Researcher: The binder covers the target's first strand, the glycine-rich loop after it and the faces of nearby helices. The target is 3-hydroxybutyryl-CoA dehydrogenase from Geobacillus, possibly just one domain of it.

Target sequence: MAETIAVIGAGVMGSGIAQTAAMAGKTVHFYDVSETALQNGLASVEKSLRRFVKAGQLSEQEAEAALGRIRPATGSARRSFCASSLKPGI

The starting design is a 94-residue minibinder: EKKKELIKKIIELLIKLLEKILEKISNGDHPPVRFNSKGGGISIRIIRASDDTIAFIVEDDDDDDDDDDLDLKTLQKMHKILEKFYKKIEKANQ

This is the structural model for those sequences.
Amino acid sequence: MAETIAVIGAGVMGSGIAQTAAMAGKTVHFYDVSETALQNGLASVEKSLRRFVKAGQLSEQEAEAALGRIRPATGSARRSFCASSLKPGI
Amino acid sequence: EKKKELIKKIIELLIKLLEKILEKISNGDHPPVRFNSKGGGISIRIIRASDDTIAFIVEDDDDDDDDDDLDLKTLQKMHKILEKFYKKIEKANQ
């Protein structure tokens, strides 16, 4: 049972996946090699969550919780993520 | 208005898609799924990164729509790709 989602790539599609996973209650590690792309993707998610609240489809508390589940990670996290993938069992 | 409606459809489809993928992975089904369009492909790979973590690796050629949010053309591409993805997963379940 996966409780954590890693999204590698903070483009339009990656941002959408990160938002959706966070809204479903999963912790999201949101990564891109470009810090600018990562920040733009985060801004897009926040903007989209606010639109959901305004439309009455999401409470303010749920939107804040979803946004808090998204953990941005930059260049050094890329190596840490790969190391996690290669370390079975510790 | 058209953007808003399309955004809603895309998000609903993403939620359904992620629920189906997580369900398949919980059952031990772990197919890599990849979509490309010619000349500007988007590639999505889904891997199990650990017992607790599923990774979506998204390669996306279009970085230039960051100023204008999500333009209509990009939203239409996303919707089309996600629809194909959803149909593939539904057929694979059968």

Modeller: Every structure and binding outcome here comes from computation, not experiment. Mutations are always in the binder, and each variant is compared with the parent sequence, the best design so far.

Researcher: Take I7Y and L18K in helix 1, with T53L and V58N in strand 3. I7 has no steady contact, L18 grazes target A21, and T53 rests on target T4. V58 pairs its backbone with target I8 and packs against M13 and G14. Which way would binding move?

Modeller: Sharply downward, by prediction, with no reliable pose. Polar residues replacing L18 and V58 may spoil hydrophobic packing, but the mutations can't be separated.

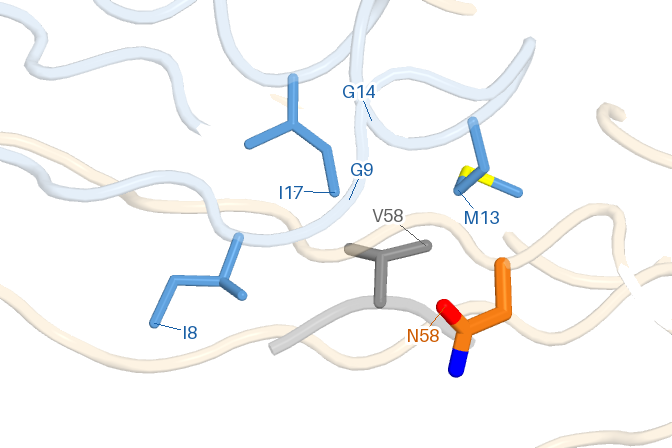
V58N laid onto the parent's pose near target I8, M13 and G14, with the old side chain gray, the new one orange and target residues blue. Only one of the repeated predictions is pictured each time, with dashes for its possible hydrogen bonds; the text goes by what most predictions agree on, which may be fewer bonds.

Researcher: Strand 3's D60 hydrogen-bonds to target V12's backbone, and helix 2's M78 packs on target M13. Before I order D60E with M78L, do they hurt binding?

Modeller: No, they are predicted to help greatly, and both carry forward. E60 bonds to the backbone of target V12, M13 and G14, while L78 packs against target M13, G16 and I17. The longer carboxylate probably reaches the exposed amides at the start of that helix, though leucine may share the credit.

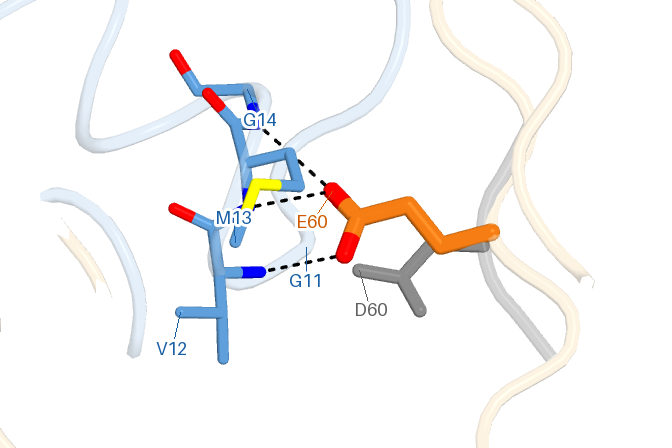
D60E beside target G11, V12, M13 and G14.

Researcher: Do K4F, S26K, G41S and L70M disrupt association? In helix 1, K4 contacts target A55 and Q57, and S26 brushes target M1 and A2. In the loops, G41 has no steady partner, while L70 sits against target S15, G16, S44, V45 and S48.

Modeller: No, predicted association is about the same, so the parent stays. F4 adds packing on target R51 and F52, M70 packs only on target G16 and Q19, and K26 and S41 hold no steady contact. Gains and losses may cancel.

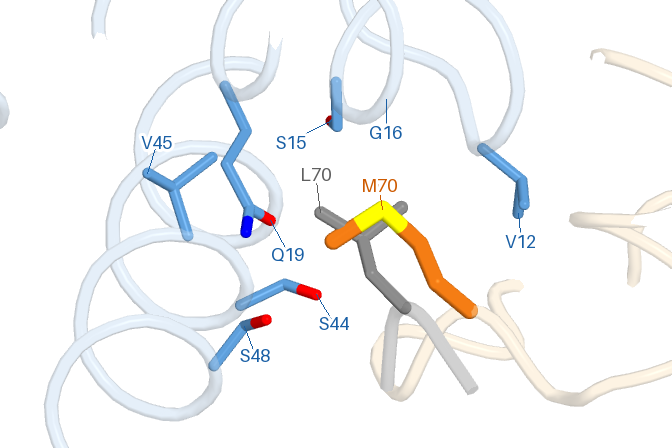
L70M among target S15, G16, Q19, S44, V45 and S48.

Researcher: Would L22R and A55D strengthen the grip? Helix 1's L22 packs on target I5, and the binder's A55, in strand 3, grazes target A6.

Modeller: No, the modelled grip is far weaker. R22 forms a salt bridge with target E3 and D55 packs on target A6, but the pose shifts. Burying a charge beside the paired strand may cost more than the salt bridge repays.

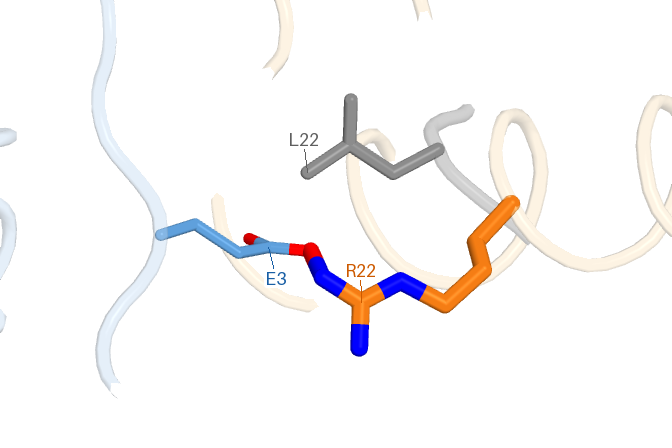
L22R near target E3, with the old binder laid onto the new pose.

Researcher: True or false: E1S with I7M would outperform the parent sequence. E1, at the terminus, has no steady contact, and I7 now packs on target F52.

Modeller: True, in the predictions, and both are kept. S1 stays free, M7 still meets target F52, and binder I54 gains packing on target A2. Flexible methionine may fit the aromatic ring better, though the contacts hardly explain the gain.

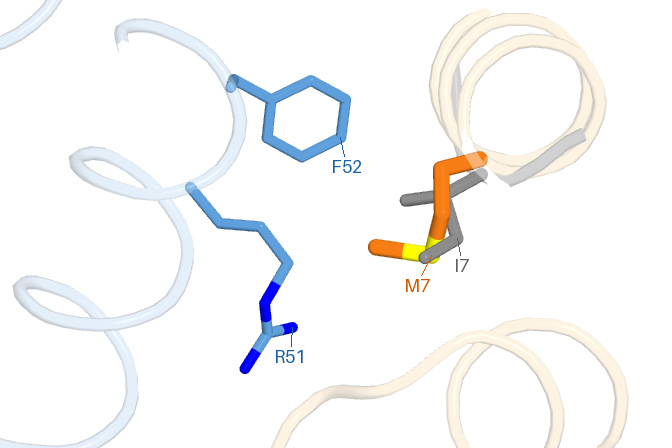
I7M beside target R51 and F52.

Researcher: Suppose the parent acquires K4F and D68G. K4 contacts target A55 and Q57, and loop residue D68 makes a backbone hydrogen bond to target S44. Where does binding go?

Modeller: Probably nowhere; the prediction stays flat and the parent stands. F4 packs on target R51, F52 and A55 without evident benefit. G68 keeps the bond, which needs no side chain.

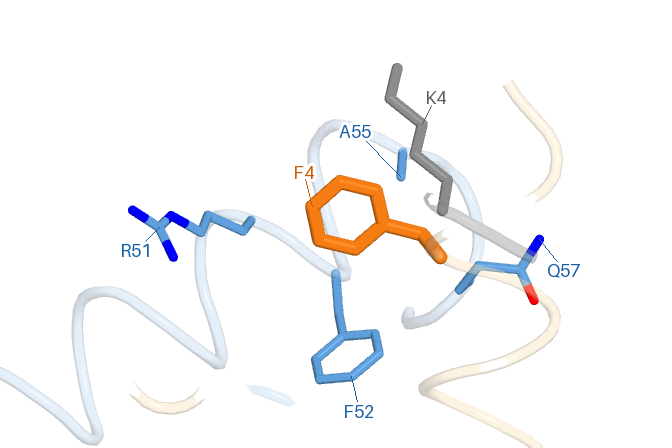
K4F beside target R51, F52, A55 and Q57.

Researcher: Would ordering I11M, D52Y, I54K and D67N hurt binding? Helix 1's I11 packs on target M23 and F52, loop residue D52 bonds to target E3 and T4, and strand 3's I54 pairs with target T4 and A6. D67, in a loop, has no steady partner.

Modeller: Yes, predicted binding suffers badly, and no dependable pose emerges. Changing both D52 and I54 may unsettle the strand pairing, although the other mutations could contribute.

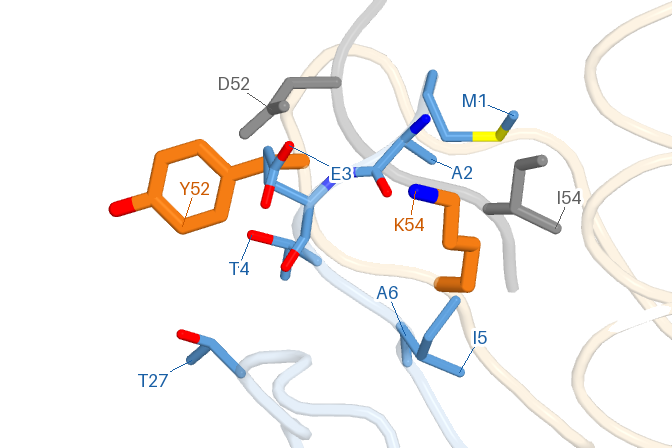
I54K and D52Y laid onto the parent's pose near target A2, E3, T4, I5 and A6.

Researcher: Do D52F and D67N disrupt association? Again, D52 bonds to target E3 and T4, and D67 is free.

Modeller: Yes, severely in the model. F52 in the binder keeps the backbone pairing but loses aspartate's additional hydrogen bonds, and N67 stays free. That suggests the small polar side chain matters, though it isn't changed alone.

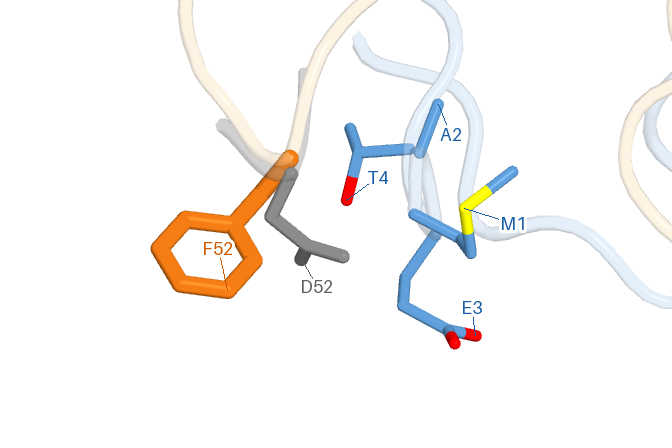
D52F beside target M1, A2, E3 and T4.

Researcher: Would E19D, T53I, D68G and D69E tighten the grip? Helix 1's E19 grazes target A24, T53 rests on target T4, D68 bonds to target S44, and loop residue D69 forms a salt bridge with target R51.

Modeller: No, predicted binding stays roughly where it was, so none is kept. D19 gains a salt bridge with target K26, and the others preserve their contacts. An exposed charge pair probably adds little.

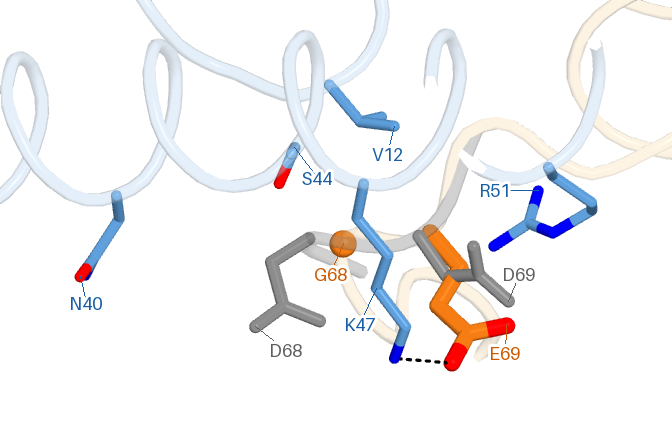
D69E and D68G near target S44, K47 and R51.

Researcher: True or false: I11L, S26A, A55M and I57M would beat the parent. I11 packs on target M23 and F52, and S26 now bonds to target A2's backbone. In strand 3, A55 grazes target A6 and I57 packs on target I8.

Modeller: False, the variant is predicted to fall far short. L11 adds target T20, M55 packs on target A6, I8 and F81, M57 keeps target I8, and A26 loses its bond. The extra bulk may crowd the strand, but the contacts give no clear cause.

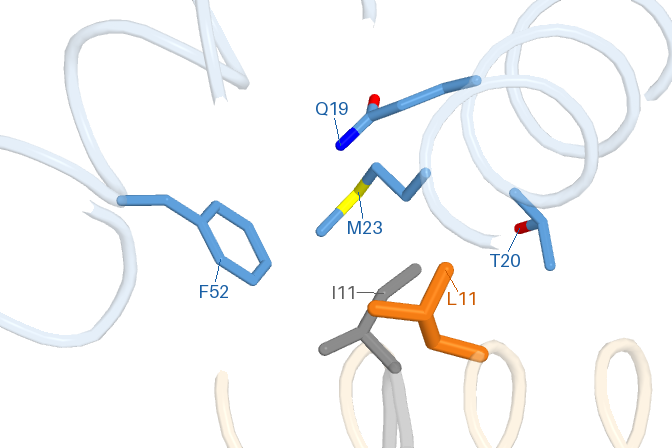
I11L among target Q19, T20, M23 and F52.

Researcher: With E23M and D52Y, which direction would binding take? Helix 1's E23 packs on target M1, and D52 holds target E3 and T4.

Modeller: Steeply downward, the model suggests. The pose shifts, binder M23 has no steady contact, and Y52 keeps only backbone pairing with target T4. Every aromatic tried at 52 accompanies a large loss, implying that this loop suits aspartate better.

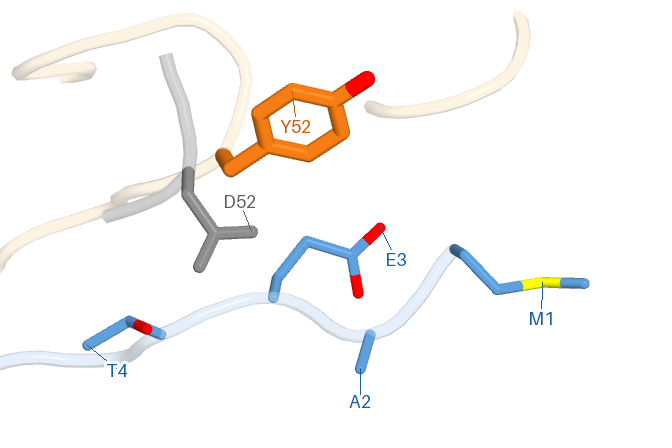
D52Y beside target M1, A2, E3 and T4.

Researcher: Before I order E60I with L78P, do they harm binding? E60 bonds to the backbone of target V12, M13 and G14, and L78 packs on target M13, G16 and I17.

Modeller: Yes, the predicted harm is large. In a shifted pose, I60 merely packs on target M13 and P78 loses steady contact. Isoleucine's side chain can't accept hydrogen bonds, and proline probably distorts helix 2.

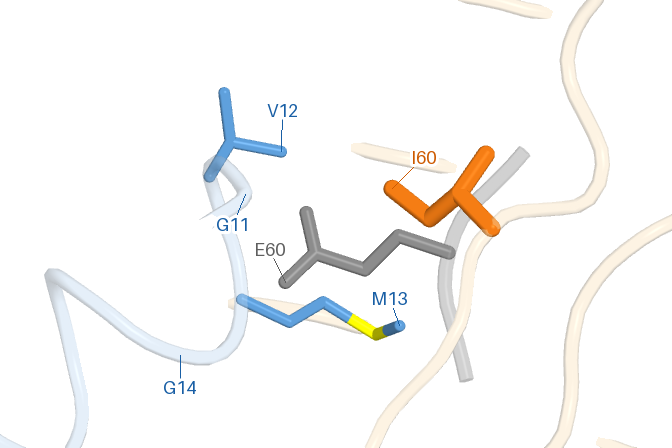
E60I beside target G11, V12, M13 and G14.

Researcher: Do L22F and S26V disturb association? L22 packs on target I5, and S26 bonds to target A2's backbone.

Modeller: Yes, modelled association is badly disrupted. Neither new residue keeps a steady contact, and the pose moves, taking binder M7 off target F52. The ring may be too bulky here, and valine lacks serine's hydroxyl.

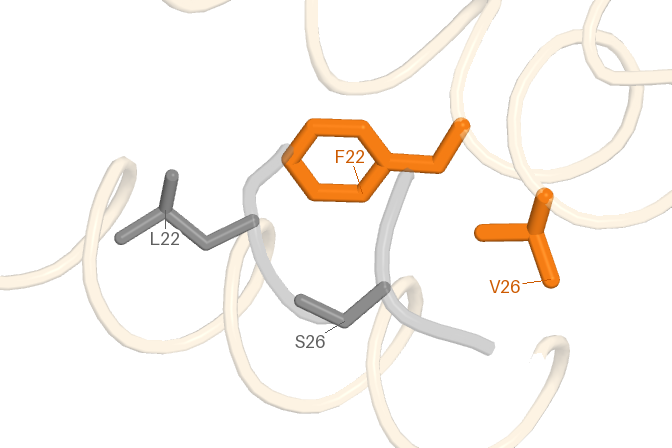
L22F and S26V, with the old binder laid onto the new pose and no target residue close enough to draw.

Researcher: Would I15L, S26R, E60Q and L70A strengthen binding? Helix 1's I15 packs on target T20, M23 and A24, and S26 bonds to target A2. E60 caps the helix at target V12, and L70 lies between target G16 and V45.

Modeller: No, binding is expected to weaken greatly. The pose shifts, L15 only brushes target K26, and R26 and A70 have no steady contact. Q60 merely grazes the helix start, hinting that charge matters there, though the lost leucine packing could matter too.

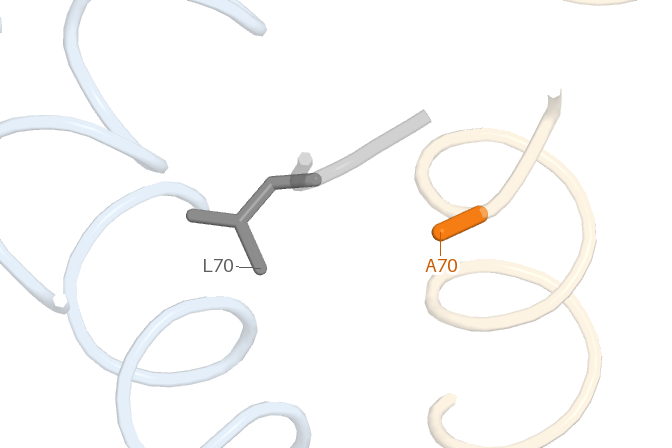
L70A, with the old binder laid onto the new pose and no target residue close enough to draw.

Researcher: True or false: L22D, T53E, I54Y and F85M would outperform the parent. L22 packs on target I5 and T53 on target T4. I54 touches target A2 and pairs with T4 and A6, while helix 2's F85 has no steady partner.

Modeller: True, by prediction, and all carry forward. Y54 keeps the pairing, packs on target M1, A2 and I5, and bonds to A2's backbone. E53 packs on target T4 and A6 and bonds to H29. D22 only skims the target and M85 stays free. Tyrosine may take over leucine's packing on target I5, but no mutation earns sole credit.

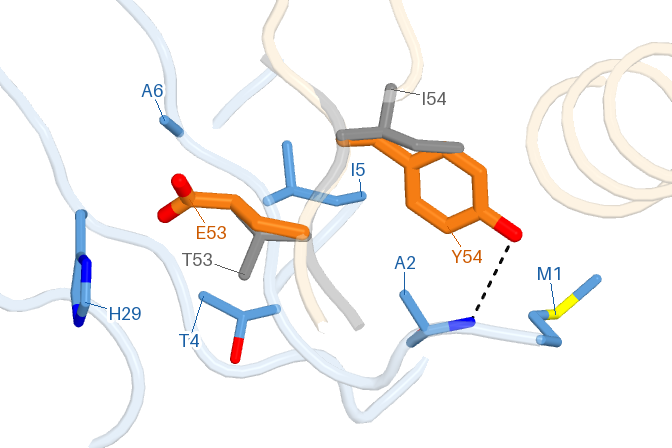
I54Y and T53E near target M1, A2, T4, I5, A6 and H29.

Researcher: If this parent acquires K4F and L70M, which way does binding move? K4 rests on target Q57, and L70 packs on target S15, G16, S44, V45 and S48, with a backbone bond to R51.

Modeller: Downward, most likely, in the model. F4 adds target F52, while M70 gains target Q19 but loses S44, S48 and R51. Leucine may fit better, though both mutations appear in an earlier tie, so the surrounding sequence seems to matter.

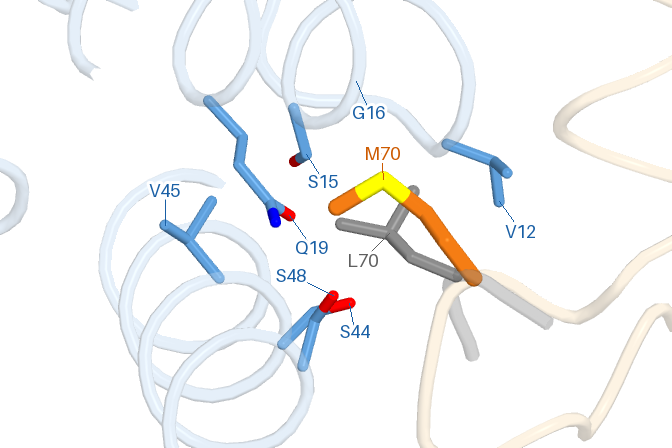
L70M among target S15, G16, Q19, S44, V45 and S48.

Researcher: Would an order for E19R, I44V, E60M and D68N hurt binding? E19 now packs on target M1, strand 2's I44 grazes target I17, E60 caps the target helix, and D68 bonds to target S44.

Modeller: Yes, predicted binding suffers heavily, with no trustworthy pose. Methionine can't replace the carboxylate's hydrogen bonds, a plausible cause given the other replacements of E60, though each comes with further mutations.

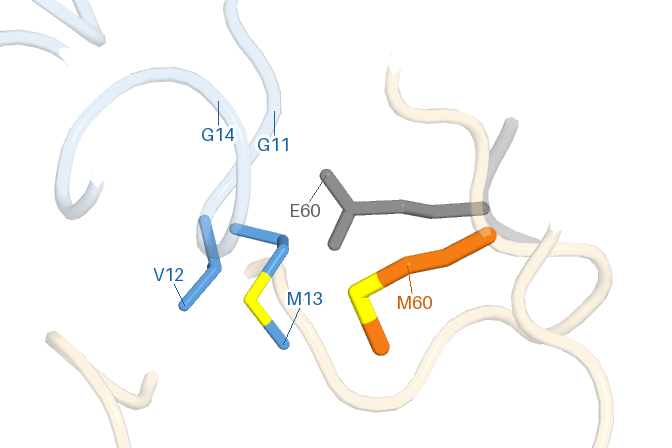
E60M laid onto the parent's pose near target G11, V12, M13 and G14.

Researcher: Do D22E and F56Y disrupt association? D22 skims target M1 and A2. Strand 3's F56 packs on target I5 and I17 and pairs with A6 and I8.

Modeller: Yes, strongly in the prediction, although both positions keep their contacts. Those don't explain the drop, but burying tyrosine's hydroxyl among isoleucines could be costly.

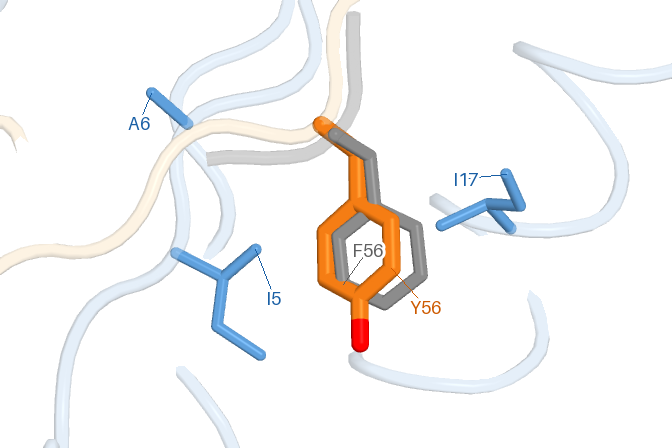
F56Y beside target I5, A6 and I17.

Researcher: Would A49V in strand 2 and D63F in a loop strengthen the grip? Neither position has a steady target contact.

Modeller: No, computed binding is about level, and the parent stays. Neither new side chain engages the target, which probably explains the tie.

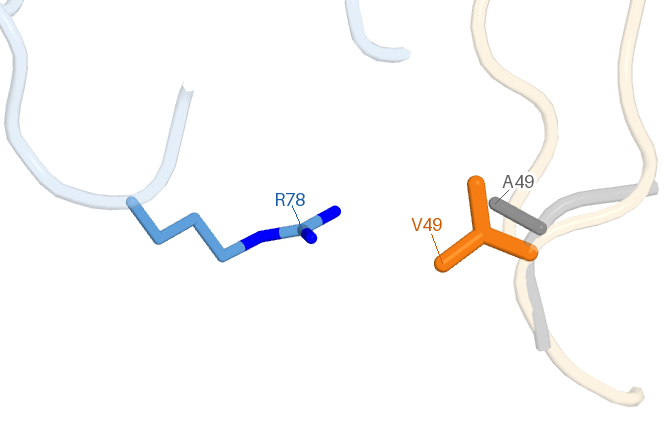
A49V near target R78.

Researcher: Which design comes out best overall?

Modeller: The one carrying E1S, I7M, L22D, T53E, I54Y, D60E, M78L and F85M. It is predicted to bind far better than the start, with a confidently modelled interface.

Final sequence: SKKKELMKKIIELLIKLLEKIDEKISNGDHPPVRFNSKGGGISIRIIRASDDEYAFIVEEDDDDDDDDDLDLKTLQKLHKILEKMYKKIEKANQ

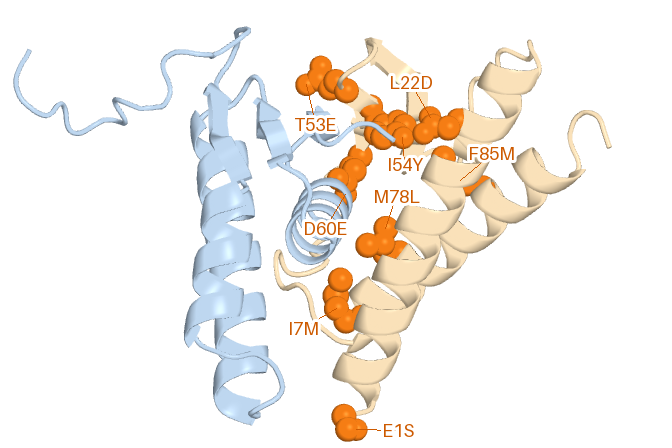
The whole final complex, with the target pale blue, the binder pale orange and side chains that differ from the start as orange spheres.

Researcher: What does this target want from a binder?

Modeller: The predictions favor a strand that pairs with target T4, A6 and I8. Along it, they favor aspartate at binder position 52, glutamate at 53 near target H29, tyrosine at 54, and hydrophobic F56 and V58. At 60 they favor glutamate, reaching the backbone of target V12, M13 and G14.

Hydrophobic side chains carry much of the rest: binder M7, I10, I11, L14 and I15 along the target's T20 to A24 face, L70 between its helices, and L78 against target M13, G16 and I17.

They disfavor aromatics at binder 52, uncharged residues at 60, aspartate or methionine at 55, tyrosine at 56, asparagine at 58 and proline in helix 2. Each of those comes with other mutations, so the individual preferences remain inferences.